Q: What is the target, and how does the starting design sit on it?

The target is an ImmA/IrrE family metallo-endopeptidase from Actinomyces, or possibly one domain of it: MPRPTLDALLSHCEAQGVAVTWAPLPAGWEGAWHRRRRTIYLDPCLADWQAVPVLLHEMTHAHLDHDGHQGPAVERRIDEAVARTLLDHHQVARAEAAVGHHLGALAAELDVPVWVIEAWHRTLRAGRHMEGLRQVPPPA

The starting design is a 73-residue minibinder: MALSAEETRELLDRTIASEAAYNFIYSDDEDDEESDEPLIEEAKRTAGKTPFSAEEIENVSWFSPEAAARRAR

Modelled complex:
């Protein structure tokens, strides 16, 4: 499954009136959305493959017009929406067949951070359907 | 292989920027919550090197892999 590039996401943000800038962030933070500034901040130490999922996460806050940190339930679902944007069932199944189920190996194989894999698995364990992210359920 | 700009817009419109994503994100089927308060307190200690004041730390929507890992547990 092809993925959005960092450049394409940056262009999308600009078209939406959302600034994206790189700046030092508090320890452990990789991204932030500041509603009043209409600005997404990214950790400058991220490689492009790391930055794409983080930017998608912050773009979701921007699309929902969030003001301030959201609760854990909302944050989990944003992580899941990012995972569903970047991964599909066939891609993950092939990776698991090739390298097994260890998260580090899967992350390297799928070229996403471990937290994306964890969000993908959480969606599967919960049995949540991607109703808005899929057109048609499997055949009846 | 990379998506074109138009394909990227279309993907985002059916995923994170959709009404369906809104409904997915605000689902009421969660049964556990953990606080990010310890991570917020750590962030305030290191805010002086960032574009955020300590007050702004509570007023941004932020992401860290550690917070995401806590959510995955």
């Amino acid at each position: 499954m092809p993925r959005p590039t960092l450049d394409a996401l940056l262009s999308h943000c600009e078209a939406q009136g959302v600034a994206v800038t790189w700046a030092p962030l508090p320890a452990g933070w990789e991204g932030a959305w500041h509603r009043r500034r209409r600005t997404i901040y990214l950790d400058p130490c991220l490689a492009d493959w790391q930055a794409v999922p983080v930017l998608l996460h912050e773009m979701t806050h921007a699309h929902l017009d969030h003001d301030g940190h959201q609760g854990p339930a909302v944050e989990r679902r944003i992580d899941e929406a990012v995972a569903r944007t970047l991964l599909d069932h066939h891609q993950v199944a092939r990776a698991e067949a090739a390298v097994g189920h260890h998260l580090g190996a899967l992350a390297a194989e799928l070229d996403v951070p471990v937290w994306v894999i964890e969000a993908w698995h959480r969606t599967l364990r919960a049995g949540r359907h991607m109703e808005g992210l899929r057109q048609v359920p499997p055949p009846a | 292989m990379a998506l074109s700009a138009e394909e990227t817009r279309e993907l985002l419109d059916r995923t994170i920027a959709s009404e369906a994503a809104y409904n997915f994100i605000y689902s009421d089927d969660e049964d556990d919550e953990e606080s990010d308060e310890p991570l917020i307190e750590e962030a305030k200690r290191t805010a002086g090197k960032t574009p955020f004041s300590a007050e702004e730390i509570e007023n941004v929507s932020w992401f860290s892999p550690e917070a995401a890992a806590r959510r995955a547990r």

A: The structures and outcomes here all come from prediction, not from laboratory measurement. The binder's first two helices lie along target helices, and its middle wraps around the target's Trp29 loop. A short binder strand, Ser61 to Phe63, pairs with the target backbone between Glu30 and Trp33, and a closing helix reaches the target's Trp115.

Q: What does Thr8→Met do in the binder's first helix?

A: Thr8 rests against the target's Pro4 and Ala8. Predicted binding is unchanged. Methionine keeps both neighbours and reaches the target's Leu9, but the extra nonpolar contact seems to count for little. The starting sequence remains the working design.

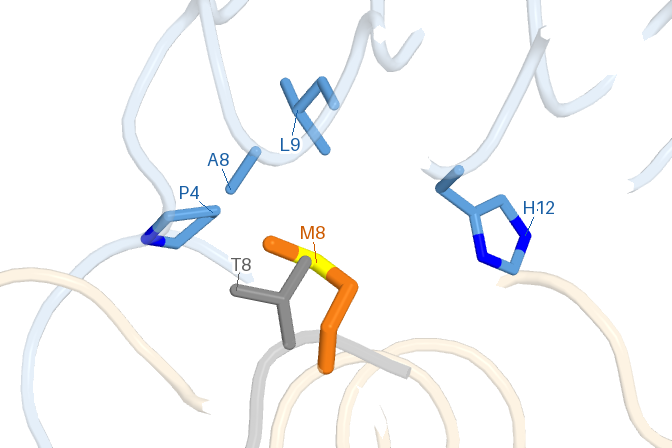
Thr8→Met near target Pro4, Ala8, Leu9 and His12, with the old side chain gray, the new one orange and target residues blue. Only one of the repeated predictions is pictured each time, with dashes for its possible hydrogen bonds; the text counts only contacts that most of the models share.

Q: And Ser27→Gly + Phe63→Trp?

A: Ser27 hydrogen-bonds to the target's Arg77. Phe63 sits against the target's Val54, His57 and Trp115, while its backbone bonds to Glu30, Gly31 and Glu58. The mutant is predicted to bind about as well, and is not kept. Gly27 loses the hydrogen bond. Trp63 keeps the old contacts and adds a hydrogen bond to the target's Asp79, though the binder's closing helix loses some packing. The larger ring appears to fit, but gains and losses may cancel.

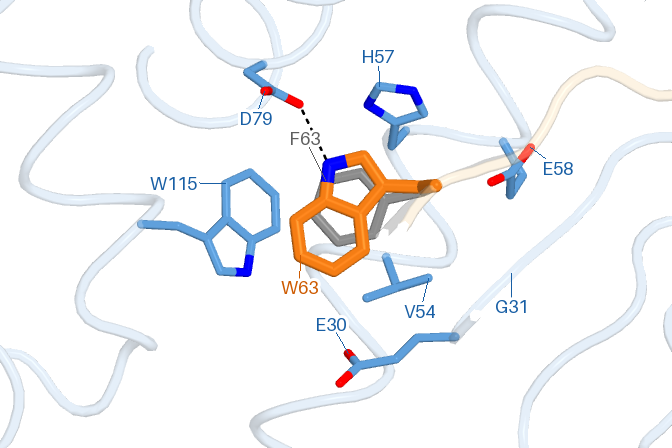
Phe63→Trp with target Val54, His57, Asp79 and Trp115.

Q: What about a positive charge, Ile16→Lys?

A: Ile16, in the first helix, touches the target's Met59 and Thr60. The modelled interaction stays about the same. Lysine lies along the target's Leu56 and Met59 and hydrogen-bonds to Thr60 and the Leu56 backbone. Its long carbon stem may stand in for isoleucine. The working design keeps Ile16.

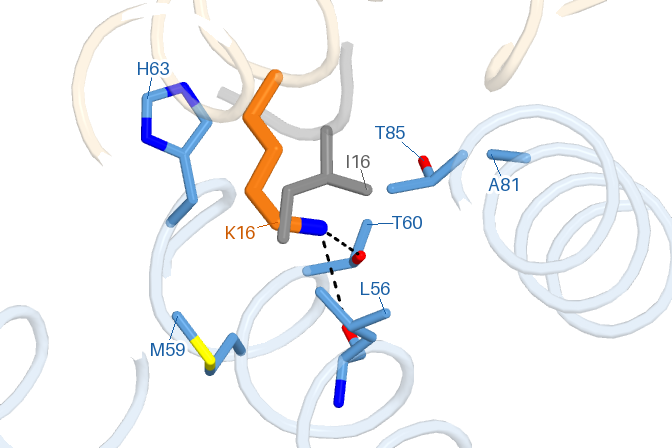
Ile16→Lys with target Leu56, Met59, Thr60 and His63.

Q: How does Phe63→Asp + Ala69→Tyr fare?

A: Phe63 occupies the pocket formed by the target's Val54, His57 and Trp115, while Ala69 only grazes the target's Glu118. This mutant is predicted to bind far worse and is dropped. The model finds no reliable placement, so there are no new contacts to read. A carboxylate in a largely nonpolar pocket near the target's Glu58 is a plausible cause, but the bulky Tyr69 could also contribute.

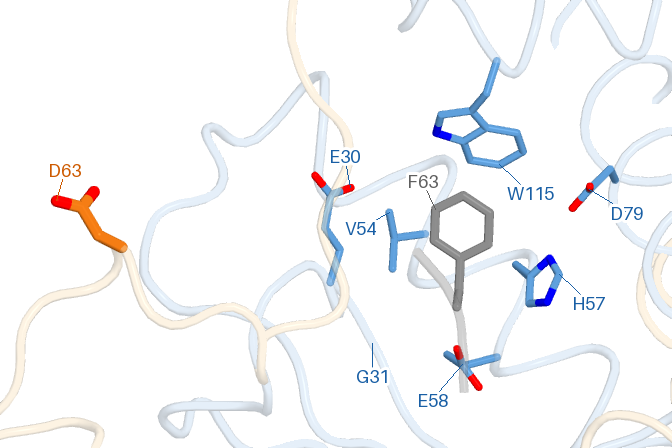
Phe63→Asp, laid onto the earlier design's pose, with target Val54, His57, Glu58 and Trp115.

Q: What happens with Ile16→Glu?

A: This again replaces the side chain against the target's Met59 and Thr60. Predicted binding holds level, and the working design stands. Glutamate leaves those residues for the target's His63. Since either charge is tolerated, this position probably has room to turn toward solvent.

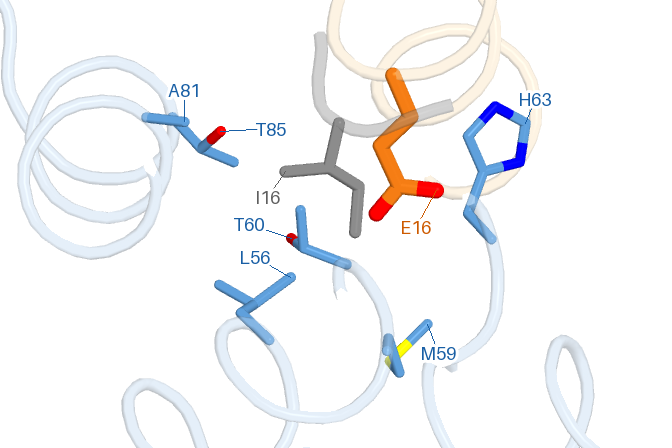
Ile16→Glu with target Met59, Thr60 and His63.

Q: And two aromatics, Ile16→Tyr + Phe63→Trp?

A: Ile16 covers the target's Met59 and Thr60, and Phe63 fills the pocket by Trp115. The pair comes out even in the prediction, so neither is adopted. Tyr16 meets the target's Thr60 and His63, hydrogen-bonding to both, and Trp63 again bonds to the target's Asp79. Some packing is lost elsewhere, which may offset the new bonds.

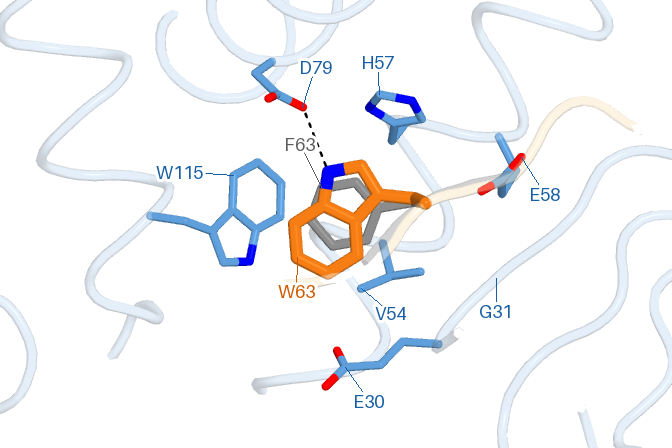
Phe63→Trp with target Glu30, Val54, His57, Asp79 and Trp115.

Q: What does Ala2→Ser + Phe63→Leu give?

A: Ala2 only brushes the target's N-terminus, whereas Phe63 has its pocket and strand contacts. There is no real change in predicted binding, and the working design stays. Ser2 remains peripheral. Leu63 keeps the strand pairing and still touches the target's Val54, His57 and Trp115, suggesting that the pocket accepts a hydrophobic side chain without a ring.

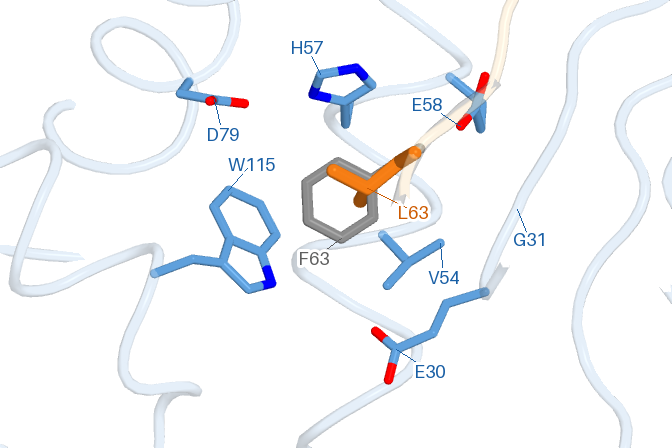
Ala2→Ser's partner replacement, Phe63→Leu, with target Val54, His57 and Trp115.

Q: What about Ile16→Tyr + Asn59→Gly?

A: Ile16 touches the target's Met59 and Thr60, and Asn59 makes only glancing contact with its Asp67 and Gly68. The mutant is predicted to bind more tightly and becomes the working design. Tyr16 lies against the target's Thr60 and His63, with a backbone hydrogen bond to the latter. Gly59 itself touches little, but the adjacent binder Glu58 gains a backbone hydrogen bond to the target's His69. Glycine may let the chain settle just before the strand. Tyr16 gave no net gain alongside Trp63, and neither replacement is tested alone, so the credit belongs to the pair.

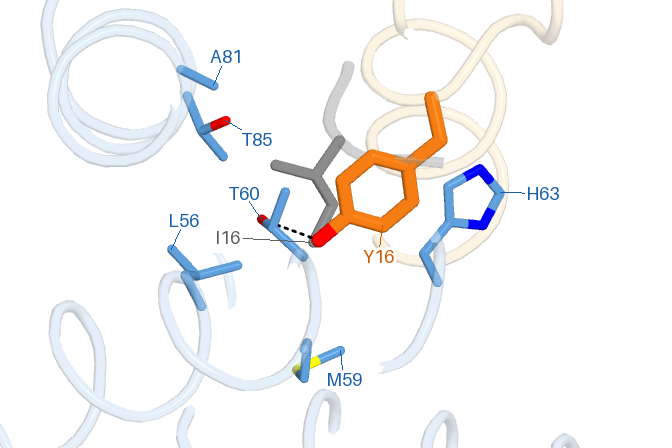
Ile16→Tyr with target Met59, Thr60 and His63.

Q: How about Glu30→Lys + Phe52→Met?

A: The binder's Glu30 hardly touches the target's Arg76. Phe52 nestles among the target's Pro26, Trp29, Ala32, His34 and Tyr41. The modelled interaction gets weaker, and both replacements are left behind. Lys30 finds no lasting partner, and Met52 retains only Trp29. A flexible chain probably fills this hollow less well than a flat ring, although reversing a charge near a target arginine may also cost something.

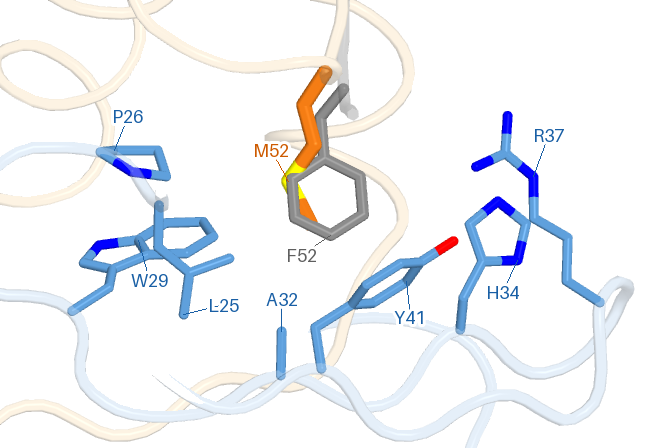
Phe52→Met with target Pro26, Trp29, Ala32, His34 and Tyr41.

Q: What does Ala21→Phe do in the second helix?

A: Ala21 has no consistent contact with the target. With phenylalanine, predicted binding is improved, and the replacement joins the working design. The ring reaches the target's Thr60, while the binder's Asp13 and Tyr16 both pick up the target's His12. The binder's Leu11 loses some packing. The larger side chain likely fills space that alanine leaves empty and may adjust how the first helix lies.

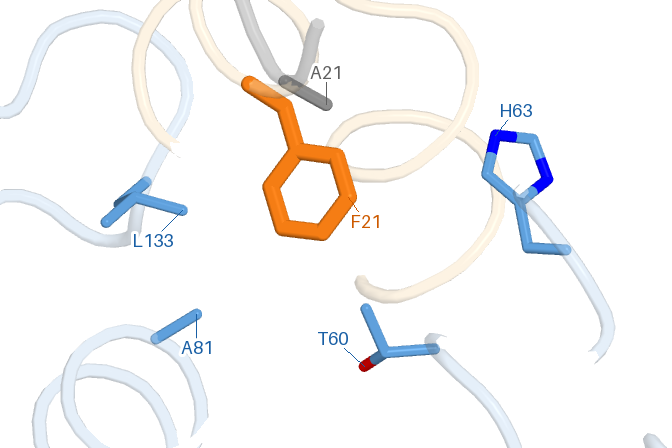
Ala21→Phe with target Thr60, His63, Ala81 and Leu133.

Q: And Ala43→Met in the third helix?

A: Ala43 sits against the target's Pro26 and Trp29. This mutant comes out behind in the prediction, so alanine stays. Met43 touches only Trp29, and the binder's Glu58 loses its backbone bond to the target's His69. The space is probably already snug, so a longer side chain disturbs the surrounding fit.

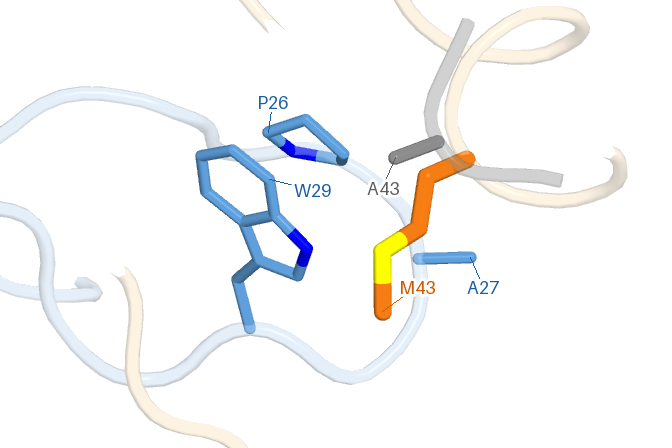
Ala43→Met with target Pro26, Ala27 and Trp29.

Q: What follows from Ala20→Val?

A: In the working design, Ala20 touches the target's Glu131. Predicted binding is much the same, and valine is not kept. It makes no lasting target contact, which suggests that the original one matters little.

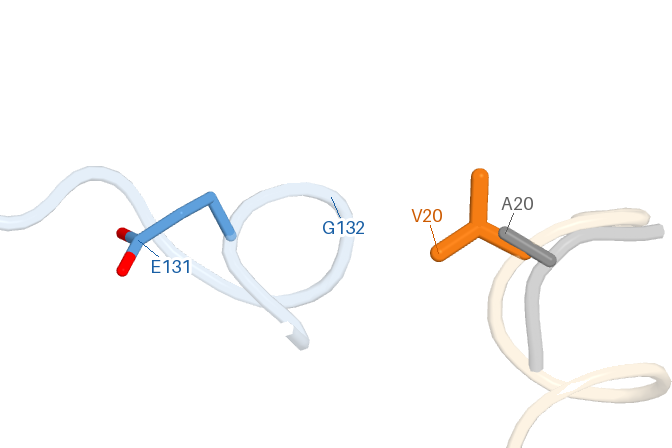
Ala20→Val with target Glu131 and Gly132.

Q: What about adding a hydroxyl with Phe24→Tyr?

A: Phe24 lies among the target's Arg77, Glu80, Ala81, Arg128 and Met130. The mutant is predicted to bind neither better nor worse, leaving Phe24 in place. Tyrosine keeps most of the packing and hydrogen-bonds to the target's Glu80. That bond may merely repay the cost of taking the hydroxyl out of water.

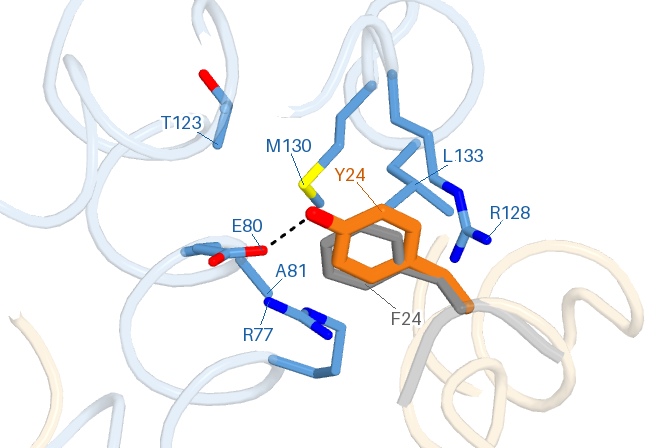
Phe24→Tyr with target Arg77, Glu80, Ala81, Arg128 and Met130.

Q: And the same change at Phe63→Tyr?

A: Phe63 still rests against the target's Val54, His57 and Trp115. Predicted binding is reduced, and the working design keeps phenylalanine. Tyr63 preserves the contacts and even hydrogen-bonds to the target's Trp115, so the contacts alone do not explain the result. Mutants with tryptophan or leucine here held level, which hints that the difficulty is a polar group at the ring's tip rather than size.

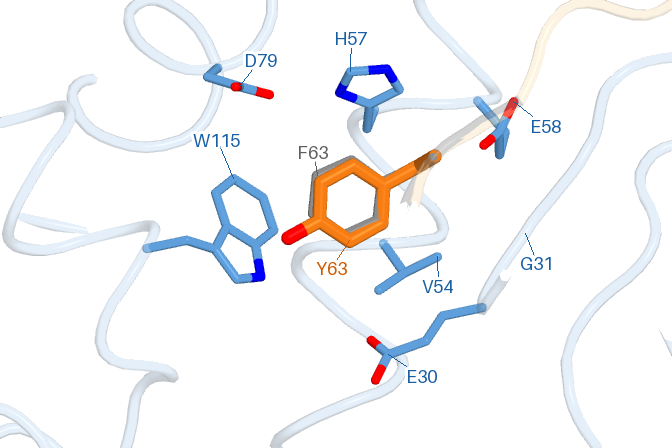
Phe63→Tyr with target Val54, His57, Glu58 and Trp115.

Q: What does Ser27→Glu do?

A: Ser27 hydrogen-bonds to the target's Arg77. The modelled interaction is essentially unaltered, so serine remains. Glu27 bonds to that arginine through the backbone and forms no salt bridge. With the earlier glycine mutant also level, this loop side chain seems to contribute little.

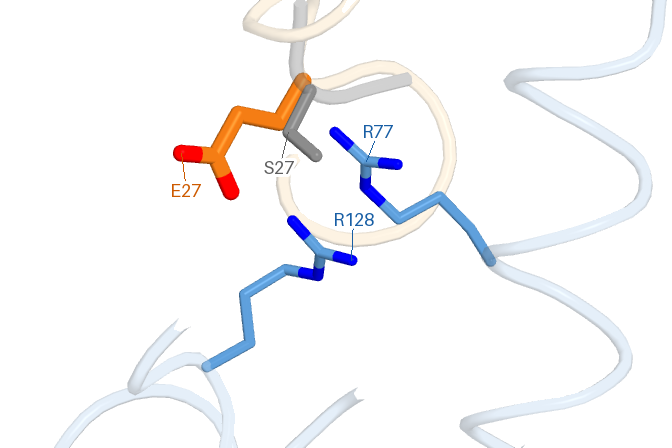
Ser27→Glu with target Arg77 and Arg128.

Q: And a shorter acid, Glu56→Asp?

A: The binder's Glu56 hydrogen-bonds to the target's His34 and forms a salt bridge with its Arg37. The mutant draws level in the prediction and is not carried forward. Asp56 keeps both partners and adds the target's Arg36, while the binder's Glu58 loses its backbone bond to the target's His69. Either acid appears to suit this basic patch.

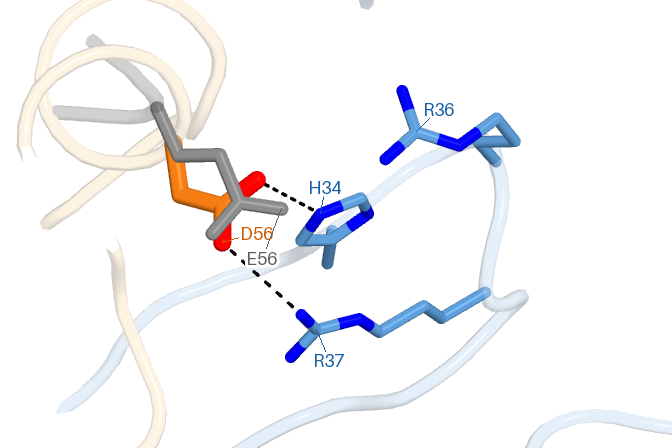
Glu56→Asp with target His34, Arg36 and Arg37.

Q: Which design is best overall?

A: It carries Ile16→Tyr + Ala21→Phe + Asn59→Gly. It is predicted to bind far better than the starting design, and its interface is modelled with confidence.

Its sequence is: MALSAEETRELLDRTYASEAFYNFIYSDDEDDEESDEPLIEEAKRTAGKTPFSAEEIEGVSWFSPEAAARRAR

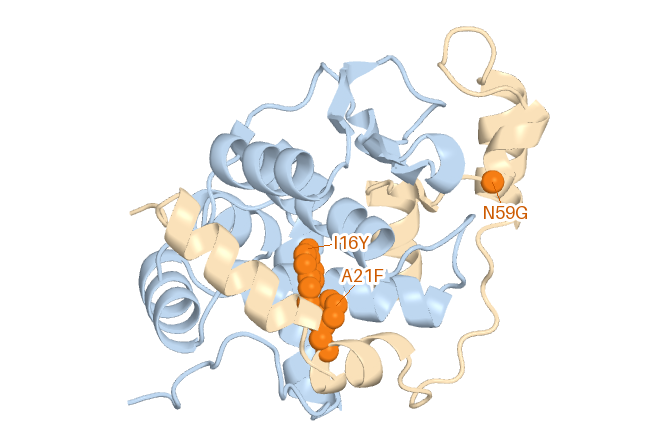
The whole final complex, with the target pale blue, the binder pale orange and the side chains that differ from the start as orange spheres.

Q: What does this target want from a binder?

A: The predictions favor a short strand paired with the target's edge from Glu30 to Trp33, with binder position 63 placing a hydrophobic side chain against the target's Val54, His57 and Trp115. Phenylalanine serves there, and leucine and tryptophan appear tolerated. Around the target's Trp29, they favor a small residue at binder position 43 and probably an aromatic ring at 52. Phenylalanine at 21, reaching the target's Thr60, helps, as does Tyr16 together with Gly59. Either aromatic tried at binder position 24 and either acid at 56 fits, while positions 8, 20 and 27 seem forgiving.

The changes to avoid are tyrosine at 63, extra bulk at 43, and probably an acid at 63 or loss of the ring at 52. An added hydrogen bond or salt bridge often brings no predicted gain, so filling empty space without crowding snug contacts looks the better guide.